How does a small protein hold on to a surface where charged and oily groups lie side by side? Covering a hydrocarbon side chain is usually favorable, but covering a charge or a backbone amide costs its hydrogen bonds to water, which a binder must replace. Our target, a bacterial Smr domain-containing protein, poses this problem with an exposed strand next to a helical surface rich in acids. We start from an 85-residue minibinder.

Target: MTHRIPIEGTLDLHAFAPRDVRSVVEEYVTAAHAAGLHEIRLIHGRGKGIQRGIVQQALDRHPLVEQFWDAPDAHLGATVARLAGSQ

Starting binder: MVEILEEEEGRIRARLPRNDGGSAVLVGTREADDTVTLLLRVGAELYYMTSPVEDAPEENEDVIREVGVDFDAFAEVIRRAFLDQ

Here is the predicted structure of the unmutated complex.
């Protein structure tokens, strides 16, 4: 099974198997930075907080992420990240 | 030229040559159900592929060639990471 992931700044992580989410976040951040984006939104759902934790750990470790925070309008269901290089 | 960026049991991250002279980044993860999940970044494009691990080189050949990545390099990485040990 194959599909292209659009690099448009918002990614709905529900499309991926939970076990793949960390890798998807890692590579999406790199691709978004290469595309010149300064900020991204990752939609992971509120649920029990497991996916939010995985997403935010991946962002915290990623060298191209300057800062991340819970999206204020998503009730813990999405995370926003600011990427390195505001040019 | 193939460059292994990270390797651990059941997971590999590698840089693969593109047919046009650039490079792509492959991340492969072997799952408990004997499938492999592949993330392939080609420039600003990102692809998500899944296939049975033992068939992963053959099952993905057409896609790898279509996106312009050296198939022989891709297959060698898959065999090294998931099939030869």
């Amino acid at each position: 099974m194959t599909h292209r992931i659009p690099i448009e700044g918002t990614l709905d992580l529900h499309a991926f198997a939970p076990r793949d989410v960390r890798s998807v976040v890692e590579e999406y951040v790199t691709a978004a930075h290469a595309a010149g984006l300064h900020e991204i939104r990752l939609i992971h759902g509120r649920g029990k907080g497991i996916q939010r934790g995985i997403v935010q750990q991946a962002l915290d470790r990623h060298p191209l992420v300057e800062q991340f925070w819970d999206a204020p309008d998503a009730h813990l269901g999405a995370t926003v990240a600011r990427l390195a290089g505001s040019q | 030229m193939v460059e292994i960026l990270e390797e651990e049991e059941g997971r590999i991250r590698a840089r693969l040559p593109r047919n046009d002279g650039g490079s792509a980044v492959l991340v492969g993860t072997r799952e408990a159900d004997d499938t492999v999940t592949l993330l392939l970044r080609v420039g600003a494009e990102l692809y998500y592929m899944t296939s049975p691990v033992e068939d992963a080189p053959e099952e993905n050949e057409d896609v790898i060639r279509e996106v312009g990545v050296d198939f022989d390099a891709f297959a060698e990485v898959i065999r090294r990471a998931f099939l030869d040990q």

All the structures and binding effects that follow are predicted by computation, and none has been measured. The binder's fifth strand pairs with the target's N-terminal segment, while neighboring strands face the helical surface. Each new design mutates the working design, meaning the best binder so far, and is compared with it.

We begin with leucine in place of Glu45, which is predicted to be harmless. Glu45, on the fifth strand, forms a salt bridge with the target's Arg4, whereas leucine hardly reaches that residue. Exposed ion pairs compete with water and often contribute little, which may be the case here. With no gain, the working design stays unchanged.

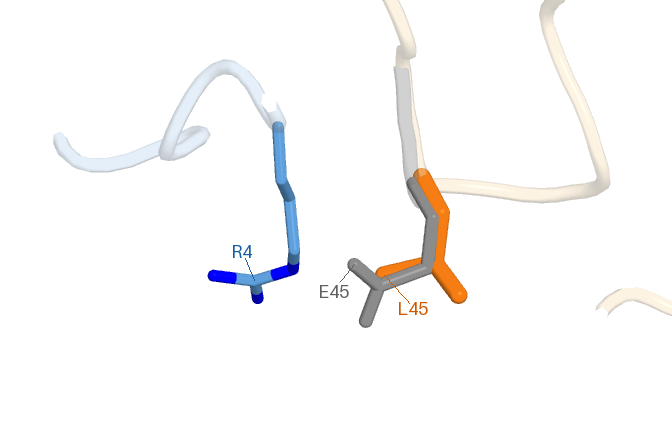
Leucine in place of Glu45 beside the target's Arg4, with the old side chain gray, the new one orange and target residues blue. These views use one predicted model apiece and draw its polar contacts as dashes; the text goes by what most predictions agree on, which may be fewer bonds.

Next come histidine in place of Val27, asparagine in place of Leu46 and histidine in place of Met49. This design is expected to be a much weaker binder, and no reliable complex emerges. In the working design, Val27 rests against the target's Glu27 and Met49 against its Thr2. Leu46 hydrogen-bonds through its backbone to the target's Ile5 and nestles among Ile5, Glu27 and Tyr28. Making these nonpolar residues polar plausibly spoils the packing, though we cannot apportion the blame.

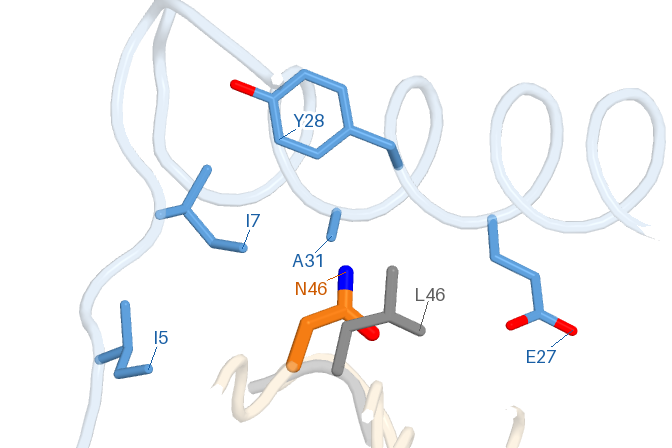
Asparagine in place of Leu46, with the target's Ile5, Ile7, Glu27, Tyr28 and Ala31.

Isoleucine in place of Val25, leucine in place of Arg41 and threonine in place of Leu46 are together predicted to be very harmful. Again there is no trustworthy bound structure. Val25 only grazes the target, but Arg41, on the fourth strand, pairs with the target's Glu27 and lies against Thr30 and Ala31. Leucine cannot supply that charge, and threonine is shorter and more polar than Leu46. Either loss could matter, and we keep none of these mutations.

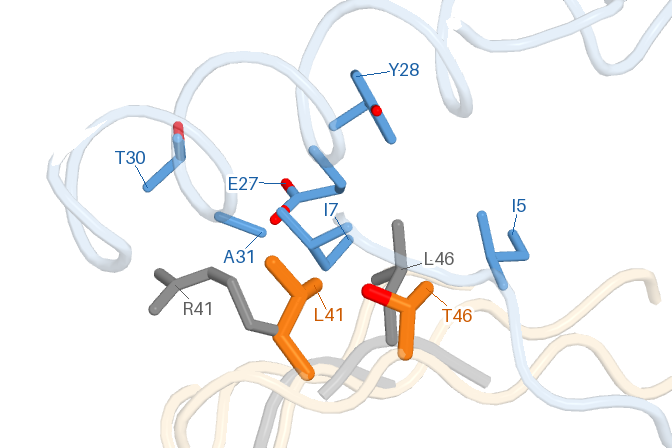
Threonine in place of Leu46 and leucine in place of Arg41, overlaid on the earlier design's pose, with the target's Ile5, Ile7, Glu27, Tyr28, Thr30 and Ala31.

With leucine in place of Tyr48, predicted binding is about the same. This fifth-strand tyrosine touches the target's Met1, Ile5, Phe16, Asp20 and Val24, and hydrogen-bonds to Asp20. Leucine keeps the backbone hydrogen bond to the target's His3 and leans on His3 and Phe16. The contacts do not explain why giving up so much costs so little. Tyrosine stays for now.

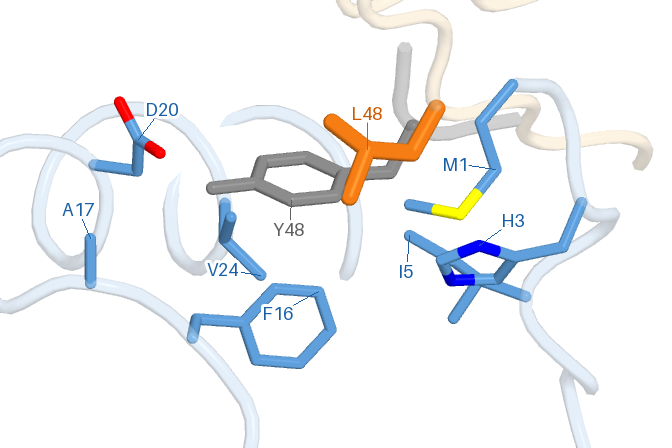
Leucine in place of Tyr48, with the target's Met1, His3, Ile5, Phe16, Ala17, Asp20 and Val24.

Now take valine in place of Tyr48 with isoleucine in place of Thr50. The result is expected to be a much stronger binder and becomes the working design. Valine keeps the backbone bond to the target's His3 and touches His3 and Ile5, but loses the bond to Asp20. Isoleucine retains threonine's backbone bond to the target's Met1 and adds packing against it. Both new residues branch at the beta carbon, which suits a strand, but this pair alone cannot tell us which one helps.

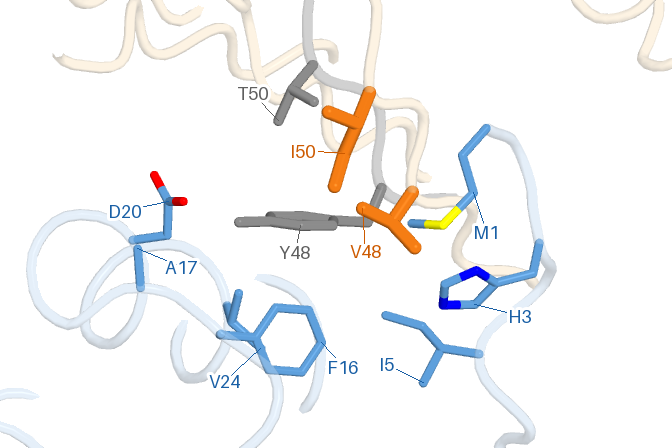
Valine in place of Tyr48 and isoleucine in place of Thr50, with the target's Met1, His3, Ile5, Phe16, Ala17, Asp20 and Val24.

The next design carries glutamine in place of Glu31, phenylalanine in place of Tyr47 and phenylalanine in place of Val63. The combination is predicted to be helpful, and we carry it forward. Glu31, on the third strand, holds a negative charge near the target's Asp20, while neutral glutamine hydrogen-bonds to that acid. Phe47 still lies against the target's Arg4, and Phe63, on the binder's helix, still meets the target's Thr2. Trading repulsion for a hydrogen bond is an attractive explanation, although no mutation here is tested alone and the binder's Glu6 now approaches the like-charged Glu26 of the target.

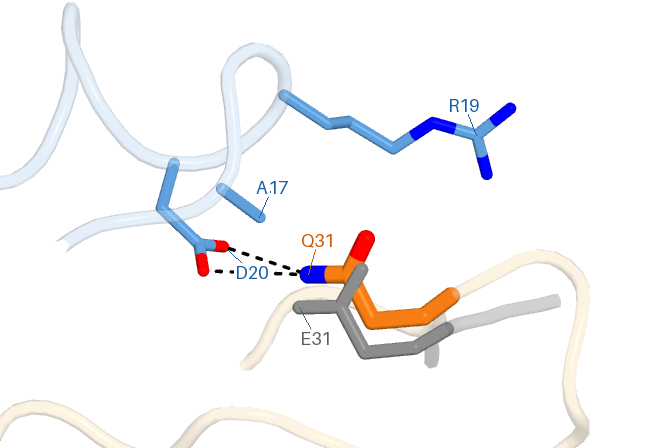
Glutamine in place of Glu31, with the target's Ala17, Arg19 and Asp20.

Consider isoleucine in place of Val27, histidine in place of Leu46 and valine in place of Ile50. We expect a far weaker binder, with no convincing bound arrangement. The mutations at 27 and 50 modestly resize the residues facing the target's Glu27 and Met1. Histidine is more drastic, bringing a polar ring to the spot between the target's Ile5 and Tyr28. Position 46 is a recurring suspect, but so far it has always changed in company.

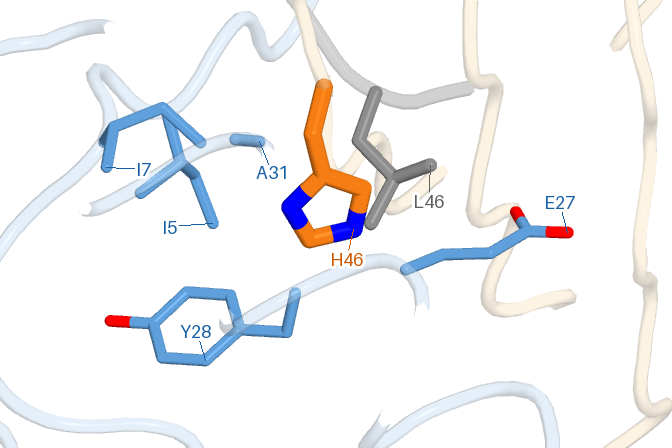
Histidine in place of Leu46, with the target's Ile5, Ile7, Glu27, Tyr28 and Ala31.

On its own, isoleucine in place of Leu46 is predicted to be very harmful. It keeps leucine's backbone bond and packing partners, and even reaches the target's Ile7 and Ala31. However, the binder's nearby loop residue Ala44 loses touch with the target's Ala34 and Ala35. Branching closer to the backbone may change how the strand seats itself. Since an isomer fares poorly, as do the designs with polar residues here, we infer that this site needs leucine's shape as well as its hydrophobicity. Leu46 stays.

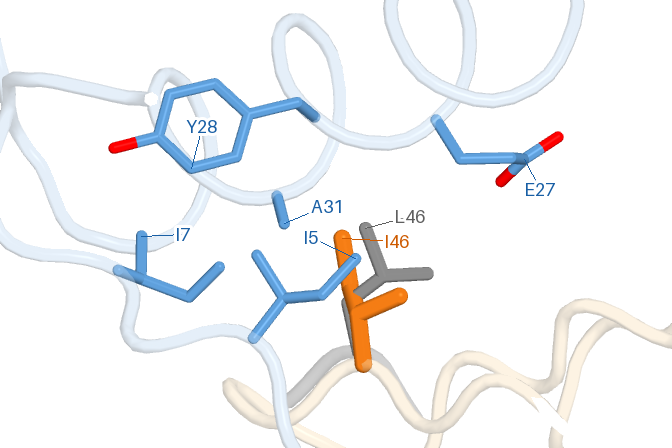
Isoleucine in place of Leu46, with the target's Ile5, Ile7, Glu27, Tyr28 and Ala31.

Alanine in place of Val27 also gives what is expected to be a much weaker binder. Valine, on the third strand, packs against the target's Glu27, while alanine merely brushes Ser23. The losses spread: the binder's Arg11 gives up its salt bridge to Glu26, its Arg30 a backbone hydrogen bond to Arg19, and its Ala44 the contact with Ala35. Valine may act as a spacer that sets the sheet against the helix, so it is retained.

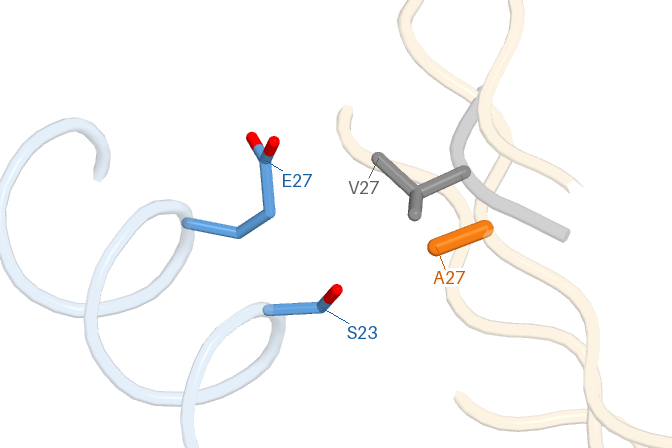
Alanine in place of Val27, with the target's Ser23 and Glu27.

Putting tyrosine in place of Val48 is predicted to be helpful, and this becomes the working design. The backbone bond to the target's His3 persists, while the ring reaches beyond Ile5 to Phe16 and Asp20. Tyrosine also hydrogen-bonds to Asp20 and the backbone of Ala17. Nearby, the binder's Thr29 gains a bond to Asp20, and its Leu39 packs against the target's Glu27. Because tyrosine beats valine here, the earlier large gain probably comes from Ile50.

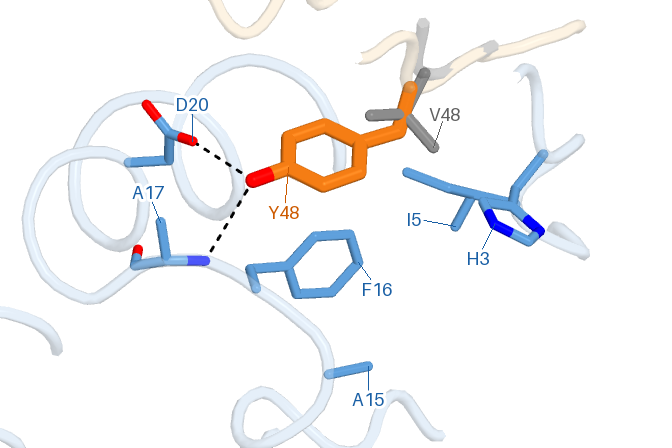
Tyrosine in place of Val48, with the target's His3, Ile5, Ala15, Phe16, Ala17 and Asp20.

With methionine in place of Tyr48, the design is expected to be a weaker binder, so tyrosine remains. Methionine keeps the backbone pairing and touches the target's His3 and Phe16, but it has no hydroxyl for Ala17 or Asp20. The binder's Thr29 also loses its bond to Asp20. A ring with a polar tip seems to suit this mixed site, though leucine's earlier tie warns that the advantage may depend on the surrounding sequence.

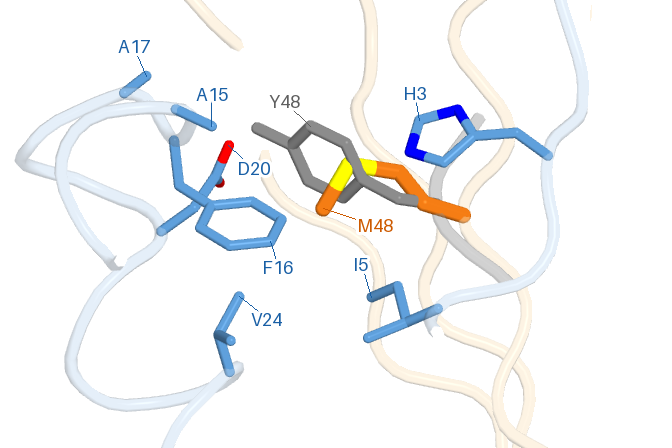
Methionine in place of Tyr48, with the target's His3, Ile5, Ala15, Phe16, Ala17, Asp20 and Val24.

Lysine in place of Arg13, together with methionine in place of Arg18, is predicted to be harmless. Both sit on the second strand. Lysine preserves the salt bridge to the target's Glu27, suggesting that either positive side chain serves, and position 18 has no lasting target contact before or after. Neither mutation is adopted.

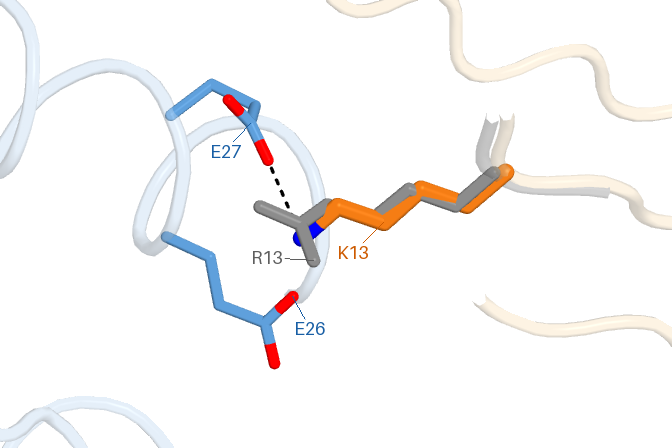
Lysine in place of Arg13, with the target's Glu26 and Glu27.

Another design combines lysine in place of Arg13, leucine in place of Asn19 and proline in place of Ala32. Predicted binding hardly moves. The salt bridge to the target's Glu27 again survives, and the binder's loop position 19 makes no steady contact. Proline, in another loop, settles against the target's Arg19, which alanine only skims, and the binder's Thr29 joins it. This extra packing brings no evident gain, and the working design stands.

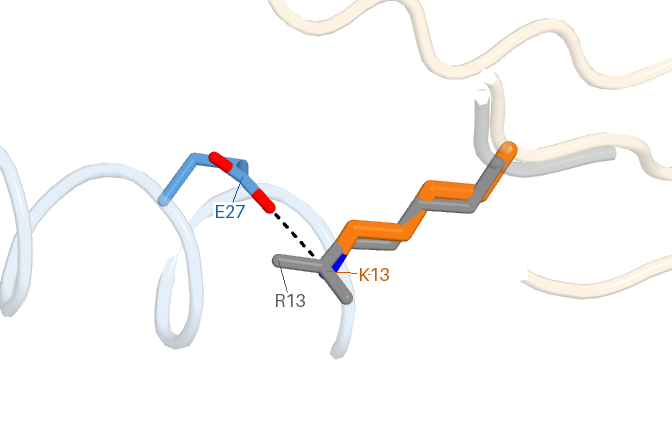
Lysine in place of Arg13, with the target's Glu27.

Proline in place of Ala32, alanine in place of Val53 and arginine in place of Glu54 are jointly predicted to be harmless and are left aside. Proline again meets the target's Arg19. Positions 53 and 54, on the binder's helix, have no persistent target contact, which probably explains why even a charge reversal is tolerated.

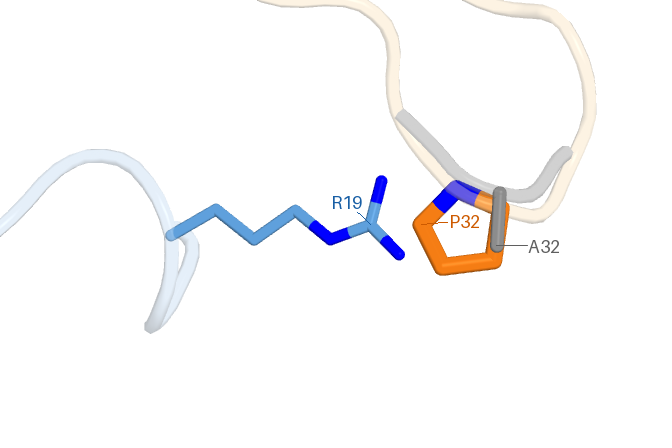
Proline in place of Ala32, with the target's Arg19.

Valine in place of Thr37 with asparagine in place of Leu39 is predicted to be severely harmful, leaving no dependable complex. Both lie on the fourth strand. Thr37 hydrogen-bonds to the target's Asp20, which the similarly shaped valine cannot do. Leu39 covers the target's Ser23, Val24 and Glu27, where asparagine would put an amide against hydrocarbon. Either mismatch could be responsible, so both original residues stay.

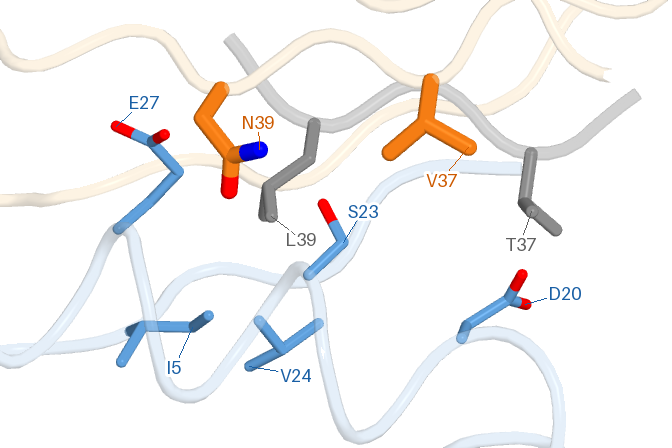
Asparagine in place of Leu39 and valine in place of Thr37, with the target's Ile5, Asp20, Ser23, Val24 and Glu27.

We turn to leucine in place of Arg13, arginine in place of Gln31 and lysine in place of Arg41. A much weaker binder is expected, and no credible binding mode is found. Leucine removes a positive partner of the target's Glu27, and lysine alters another. Arginine replaces the glutamine bonded to the target's Asp20 and could bring a like charge beside the target's Arg19. We cannot separate these effects, and the set is dropped.

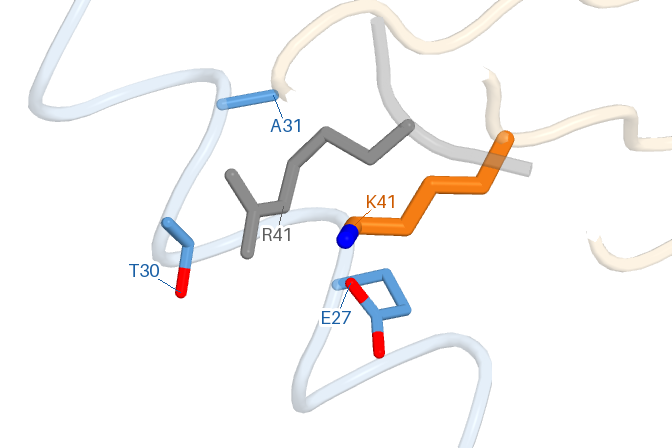
Lysine in place of Arg41, with the target's Glu27, Thr30 and Ala31.

Methionine in place of Arg18 with proline in place of Ala32 leaves predicted binding essentially unchanged. Position 18 still has no stable target contact, and proline once more rests on the target's Arg19 without apparent benefit. Neither is kept.

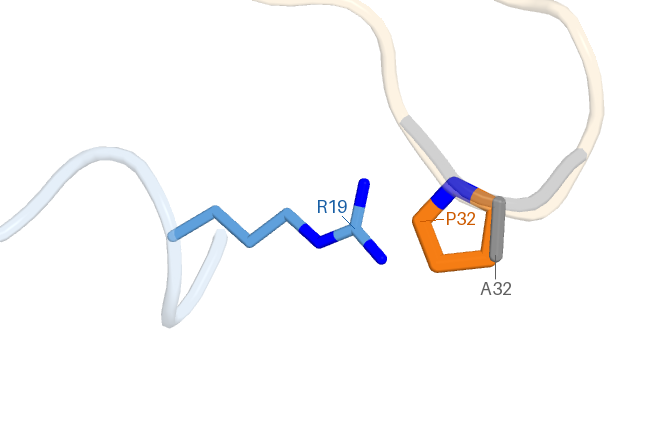
Proline in place of Ala32, with the target's Arg19.

The best design overall is therefore the one that restores Tyr48. It differs from the start by Gln31, Phe47, Ile50 and Phe63, has a confidently modelled interface, and is expected to be a much stronger binder.

Best binder: MVEILEEEEGRIRARLPRNDGGSAVLVGTRQADDTVTLLLRVGAELFYMISPVEDAPEENEDFIREVGVDFDAFAEVIRRAFLDQ

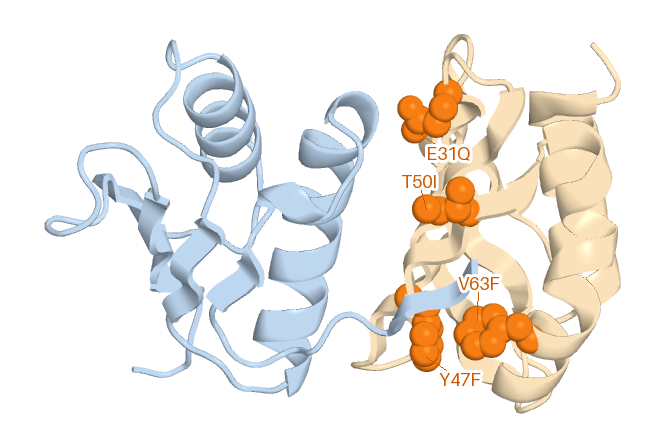
The whole final complex, with the target pale blue, the binder pale orange and side chains that differ from the start as orange spheres.

What does this target want? The predictions favor a binder strand whose backbone pairs with the target's Met1, His3 and Ile5. That strand does best with leucine at 46, tyrosine at 48 to reach both Phe16 and Asp20 of the target, and probably isoleucine at 50. Against the helix, they favor valine at 27 and, on evidence from grouped mutations, leucine at 39, neutral hydrogen-bonding residues at 31 and 37 for the target's Asp20, and arginine or lysine at 13 with arginine at 41 for the target's Glu27. Phenylalanines at 47 and 63 are compatible, though their own contributions are unknown.

The predictions argue against reshaping Leu46 or shrinking Val27 and, less directly, against making the packed nonpolar positions polar or depriving the target's acids of partners. The binder's salt bridge to Arg4 appears dispensable, and extra packing on the target's Arg19 offers no predicted gain.